# Designing a minibinder for ciliary neurotrophic factor

The target is ciliary neurotrophic factor from Elapinae.

Target sequence: LYNGHKHLGIQQVSISYCQLEFCDMERCFNQIRAGLQTYSSYLSHIHQILTDYADHVHLIQKDISSLYHNIQQQMEESLLTIVEYPPAESEPTFVGVHRKIGSYLVLDKLQLFMKGIFQALSHCTKQRESMENSH

Starting minibinder: MTLEERLDIREKLAARFRKHKKKSEKPLPPGASPEEIAAFLRERLDFKIQYIKELLIMSEEEEEEEEEE

Modelled complex:
Amino acid sequence: LYNGHKHLGIQQVSISYCQLEFCDMERCFNQIRAGLQTYSSYLSHIHQILTDYADHVHLIQKDISSLYHNIQQQMEESLLTIVEYPPAESEPTFVGVHRKIGSYLVLDKLQLFMKGIFQALSHCTKQRESMENSH
Amino acid sequence: MTLEERLDIREKLAARFRKHKKKSEKPLPPGASPEEIAAFLRERLDFKIQYIKELLIMSEEEEEEEEEE
């Protein structure tokens, strides 16, 4: 409930600008980039502590990185302002006997975040297409 | 849950992962928008994440049962 994940050093990630009635693409993309960057950092920690699963974690890291770079490239082509966030200030604290539950919680939250990104990008795309197709 | 049932669940999960892995190795579409990339990644990334989550759950259950002995 309130927050075993806070004791594990896992930040909340928001994409609220993607969820506005009128999508703010610049701020939305920057929120998505920041979240992907945060989860990339957590995946690097998981890769180091779950050596039996490192190859599987690496496959996730590659997909996250590809999406991150695709969004950045799109922002540059559209002349949108990129905000560079510093790395997450808290490091994950889960090690030793807690490494599996901490990793499970990160992966669960990443899974939800990725579903949120897909819904948000779909929302913003439909809104943009509707505006372009107005007679 | 018996050891035999756990090994069966693990093997079925591994078999699903092997089928999905070939799909996971397809190159990303060049020039695609973020929406198109996210759609392309949606199911394969969800599956990769879920696979590790299931393995972690089974691993914790095994450790708990061993400690009870």

All structures and binding outcomes here are computed predictions, not measurements.

## Trial 1

What happens when R42→M and E60→I are made together in the binder's second helix?

Result: Predicted affinity is about the same. M42 keeps the arginine's contact with target F118 and adds K115, while binder I60 keeps target K100 and adds I101. The wider hydrophobic contact brings no evident benefit, and neither change is kept.

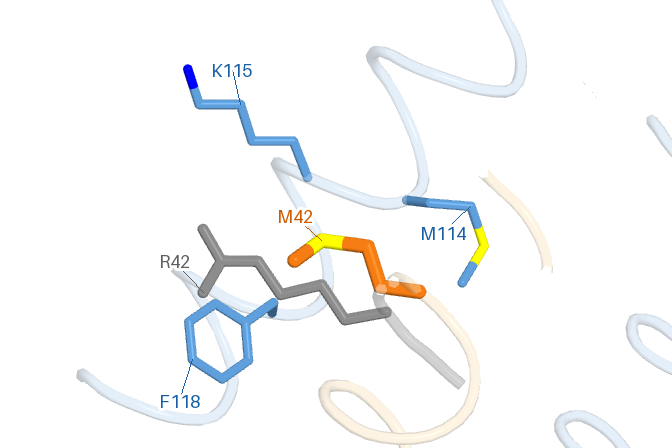
R42→M near target M114, K115 and F118, with the old side chain gray, the new one orange and target residues blue. The close-ups each come from a single predicted structure, whose polar contacts are dashed; the text counts only contacts that most of the models share.

## Trial 2

How does the binder respond to K53→Y, also in the second helix?

Result: It is predicted to bind worse, so K53 stays. The lysine lies against target Y104 and L107, forms a salt bridge with D108 and hydrogen-bonds to Q111. Tyrosine engages only Y104, through packing and a hydrogen bond, and binder L56 loses target K100 and Y104. This site probably needs lysine's flexible chain and positive tip.

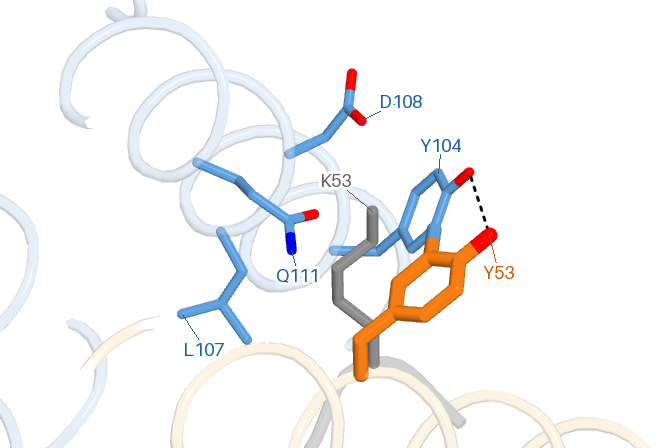
K53→Y with target Y104, L107, D108 and Q111.

## Trial 3

What do E35→L and A38→G do near the start of that helix?

Result: Predicted binding hardly moves, and both are dropped. E35 rests on target L121 and hydrogen-bonds to T125, whereas leucine finds no lasting partner. Position 38 only grazes the target with either residue. Binder L28 gains contacts with target S66, L67 and N70, perhaps offsetting the losses.

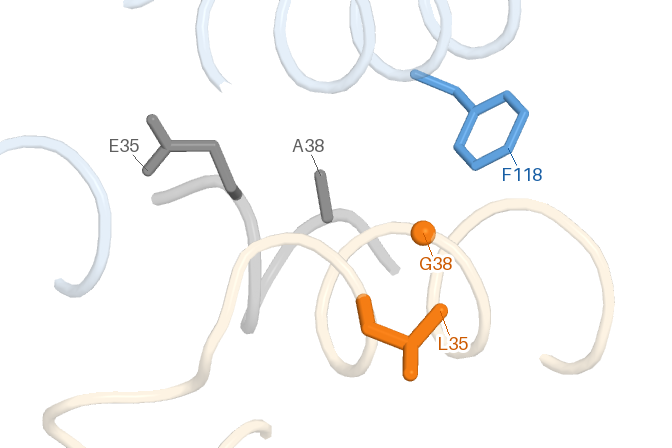
E35→L and A38→G near target F118, with the old binder overlaid on the new pose.

## Trial 4

What follows from reversing a binder charge with R42→E?

Result: No real change in affinity is expected, and R42 remains. Arginine packs against target F118, while glutamate merely brushes it. Although nearby contacts also shift, this suggests that a positive charge here matters little.

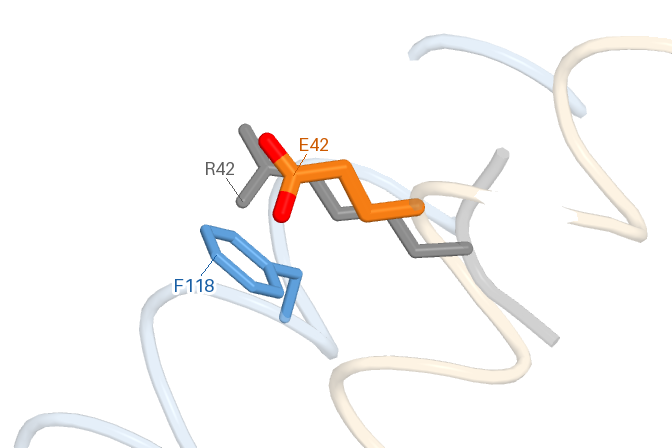
R42→E beside target F118.

## Trial 5

How does F17→V, in the binder's first helix, affect the design?

Result: It is predicted to bind about as well, and the change is set aside. The phenylalanine ring reaches target H56, but the shorter valine makes no consistent contact. That ring contact seems dispensable.

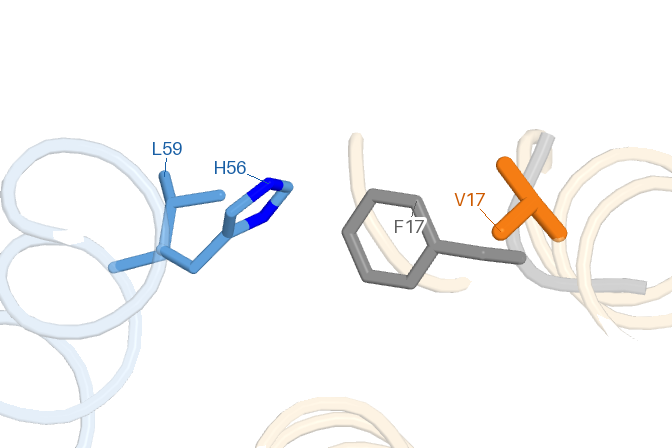
F17→V with target H56 and L59.

## Trial 6

What about A32→M, in the binder's connecting loop, together with R42→H?

Result: The prediction is essentially level, so neither is adopted. Binder residue 32 hydrogen-bonds to target N70 through its backbone, which methionine does as readily as alanine. H42 retains target F118 and adds K115, just as methionine did at that position.

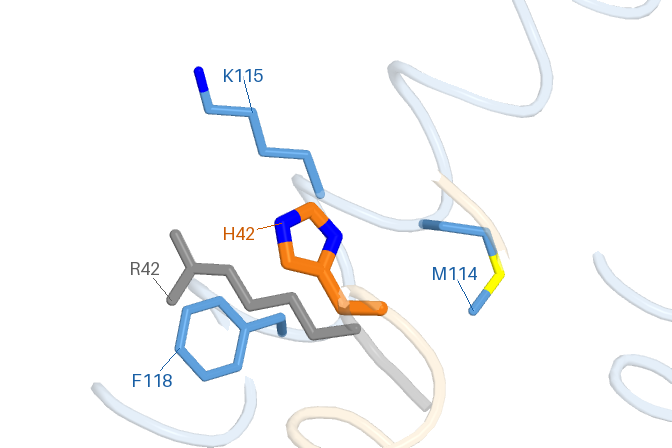
R42→H near target M114, K115 and F118.

## Trial 7

What happens with P34→F and A38→R at the start of the binder's second helix?

Result: The pair is expected to enhance affinity, and this becomes the best design so far. Proline touches target I71 and Q74, whereas F34 lies against F29, Q74, L121 and T125. Alanine only skims the target, whereas R38 extends across F118, L121 and S122.

The larger side chains plausibly cover this partly hydrophobic surface more fully, outweighing binder E35's lost contacts with target L121 and T125. Since they arrive together, neither can be credited alone.

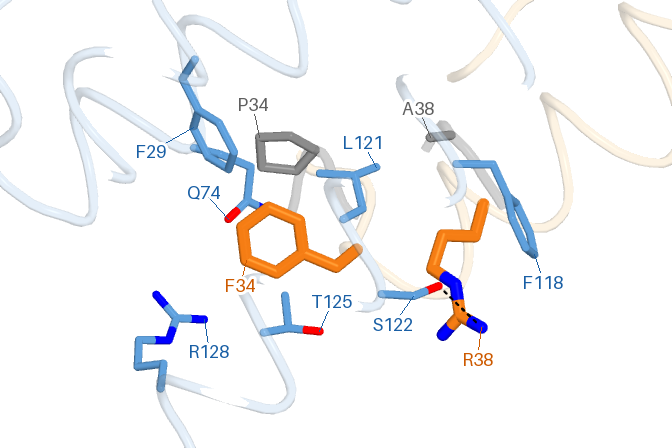
P34→F and A38→R with target F29, Q74, F118, L121, S122, T125 and R128, the old binder overlaid on the new pose.

## Trial 8

What does S24→T do in the binder's first helix?

Result: Predicted affinity holds steady, and serine stays. Threonine adds a methyl group, but neither residue makes sustained contact with the target. Elsewhere, binder K21 picks up target L59 and binder L45 picks up target I60, without apparent benefit.

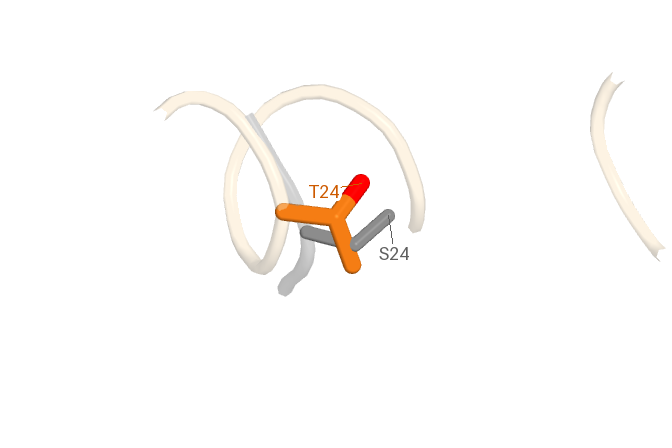
S24→T, with no target residue near enough to draw.

## Trial 9

How does L56→E, further along the binder's second helix, fare?

Result: This is a predicted loss, so L56 is retained. Leucine nestles among target L50, Y53, K100, S103 and Y104, while glutamate touches only Y53. A charged carboxylate is probably costly to bury in this largely hydrophobic pocket, and it forms no salt bridge with target K100 to compensate.

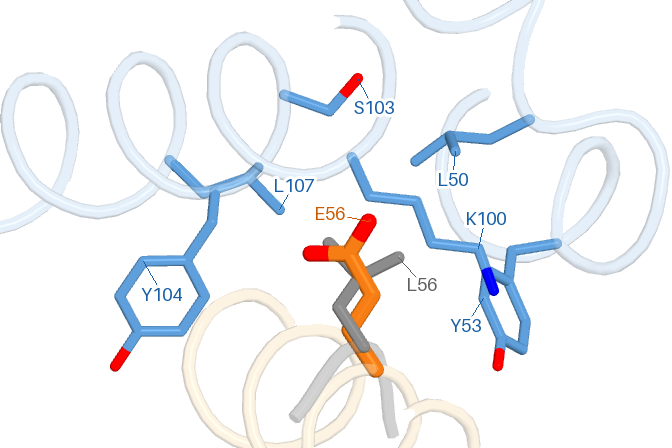
L56→E among target L50, Y53, K100, S103, Y104 and L107.

## Trial 10

What comes of adding a hydroxyl to the binder with F34→Y?

Result: Binding is predicted to be similar, and F34 stays. Tyrosine preserves the contacts with target F29, Q74, L121 and T125, reaches M25 and hydrogen-bonds to Q74. The new bond may merely repay the cost of stripping water from the hydroxyl.

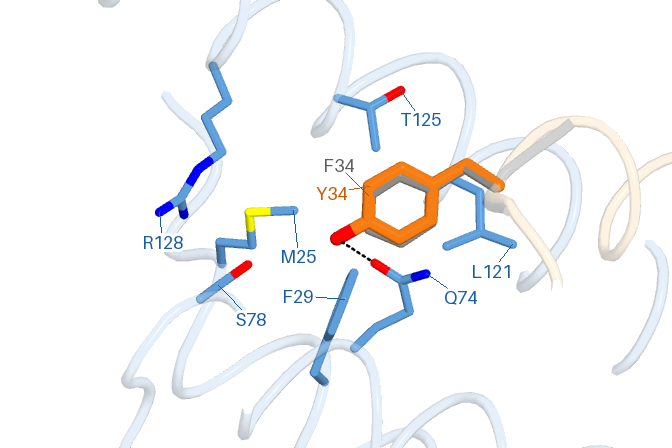
F34→Y with target M25, F29, Q74, S78, L121, T125 and R128.

## Trial 11

What does the binder change R42→M do on its own?

Result: It is neutral for predicted affinity and is not kept. Methionine touches target M114 and K115 as well as the F118 that arginine reaches. Positive, negative and uncharged residues all appear acceptable here.

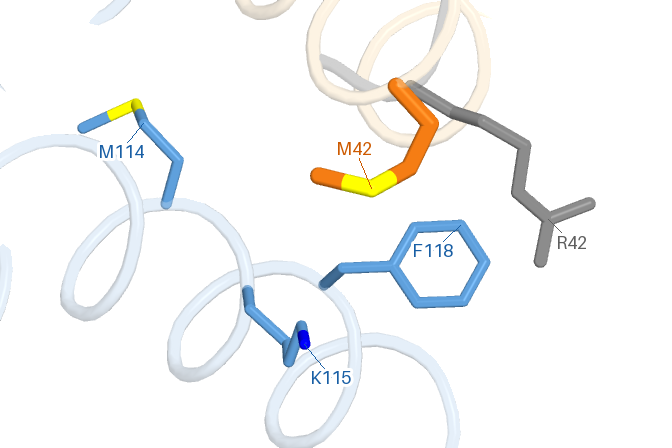
R42→M beside target M114, K115 and F118.

## Trial 12

How do F17→N and I52→L, one in each binder helix, work together?

Result: Expected affinity is little changed, and both are discarded. Like valine, N17 gives up target H56. L52 keeps target H56 and L107 but trades the isoleucine's contacts with V57 and I60 for Y53. A hydrophobic residue of equal size apparently serves this patch comparably.

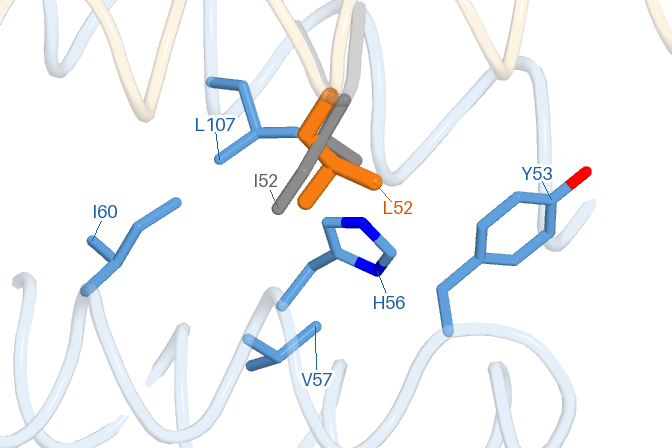
I52→L with target Y53, H56, V57, I60 and L107.

## Trial 13

What happens when L41→W joins E60→I in the binder's second helix?

Result: The design is predicted to bind better, and both changes carry forward. In the preceding best design, L41 touches target M114, I117 and F118. Tryptophan keeps F118, spreads across D63, S66 and L67, and hydrogen-bonds to N70. Binder I60 again adds target I101 to K100. Meanwhile, the binder's loop loses backbone hydrogen bonds to target S66 and N70.

Tryptophan's broad ring and NH group seem suited to this mixed polar and hydrophobic surface. E60→I brought no gain in the pair tested in trial 1, which hints at W41 as the cause, but W41 is never tested alone.

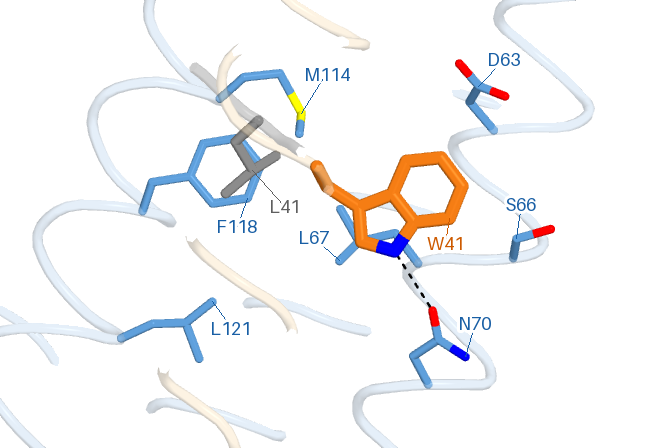
L41→W with target D63, S66, L67, N70, M114, F118 and L121.

## Trial 14

What is the effect of D46→I with Q50→N, mid-way along that helix?

Result: There is no clear predicted gain or loss, so the originals remain. Binder D46 and Q50 both hydrogen-bond to target Q111. The shorter N50 preserves its bond, while the nonpolar isoleucine leans on target K115 instead. The bond from D46 seems replaceable.

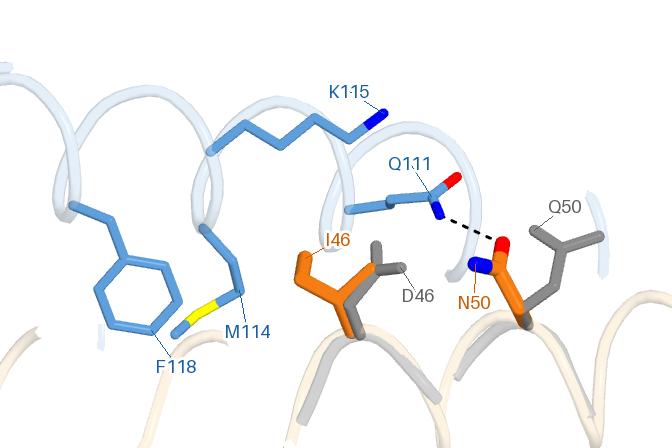
D46→I and Q50→N near target Q111, M114, K115 and F118.

## Trial 15

What does S24→T do now that the binder carries W41 and I60?

Result: This time it is a predicted gain, and T24 enters the best design so far. Neither serine nor threonine has a lasting target contact, so the contacts do not explain the outcome. As the same change was neutral in trial 8, it offers no general rule.

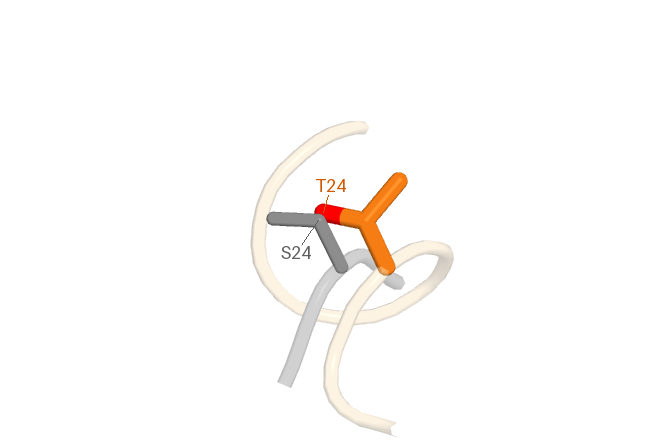
S24→T, with no target residue in drawing range.

## Trial 16

How does the binder take an aromatic ring with I52→F?

Result: Predicted binding stays roughly where it was, and I52 is kept. Phenylalanine holds the isoleucine's contacts with target H56, V57, I60 and L107 and adds I46 and Y53. However, binder L55 loses target Y53 and binder L56 loses target L50, so the ring may gain contact at its neighbors' expense.

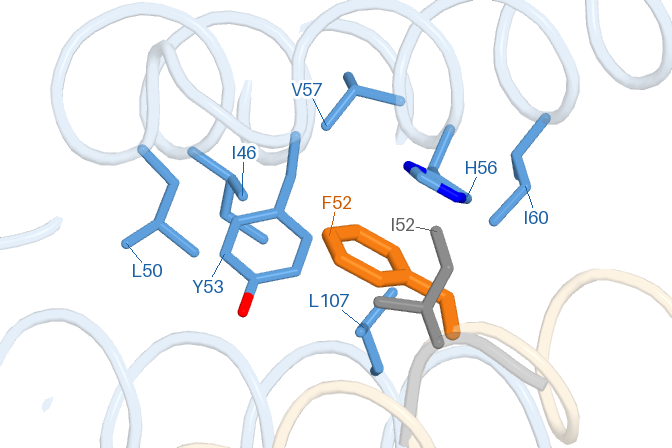
I52→F among target I46, L50, Y53, H56, V57, I60 and L107.

## The final design

The best design overall comes from trial 15 and carries S24→T, P34→F, A38→R, L41→W and E60→I. It is predicted to bind far better than the starting design, with a confidently modelled interface.

Final sequence: MTLEERLDIREKLAARFRKHKKKTEKPLPPGASFEEIRAFWRERLDFKIQYIKELLIMSIEEEEEEEEE

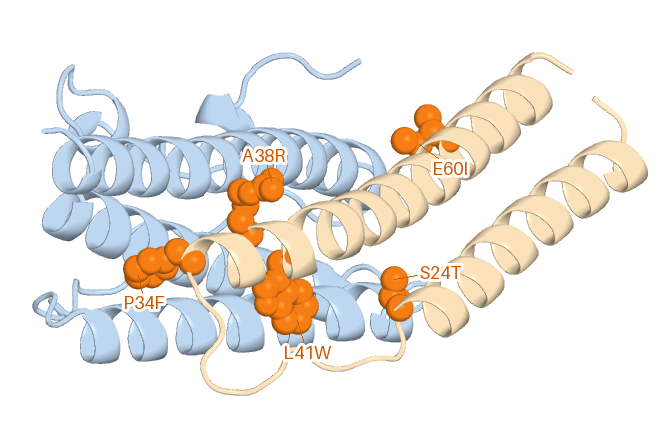
The final complex, with the target pale blue, the binder pale orange and side chains that differ from the start as orange spheres.

## What this target wants from a binder

The predictions favor a long helix with a hydrophobic face and well-placed polar partners. The clearest preferences are lysine at binder position 53, pairing with target D108 and Q111, and leucine at 56, filling the pocket by target L50, Y53 and Y104. Tyrosine at 53 and glutamate at 56 are the changes to avoid, as each is expected to reduce affinity.

At the start of the helix, the predictions favor large side chains: phenylalanine or tyrosine at 34 against target F29, together with arginine at 38 across target F118 and L121. They also favor tryptophan at 41 by target L67 and N70, tested alongside isoleucine at 60.

Binder position 52 accepts isoleucine, leucine or phenylalanine. Binder L45 and I49 supply further packing, and binder K48 and E63 form salt bridges with target D63 and K100, though these four are untested. Binder positions 17 and 42 tolerate varied chemistry, and extra contacts alone do not ensure better predicted binding.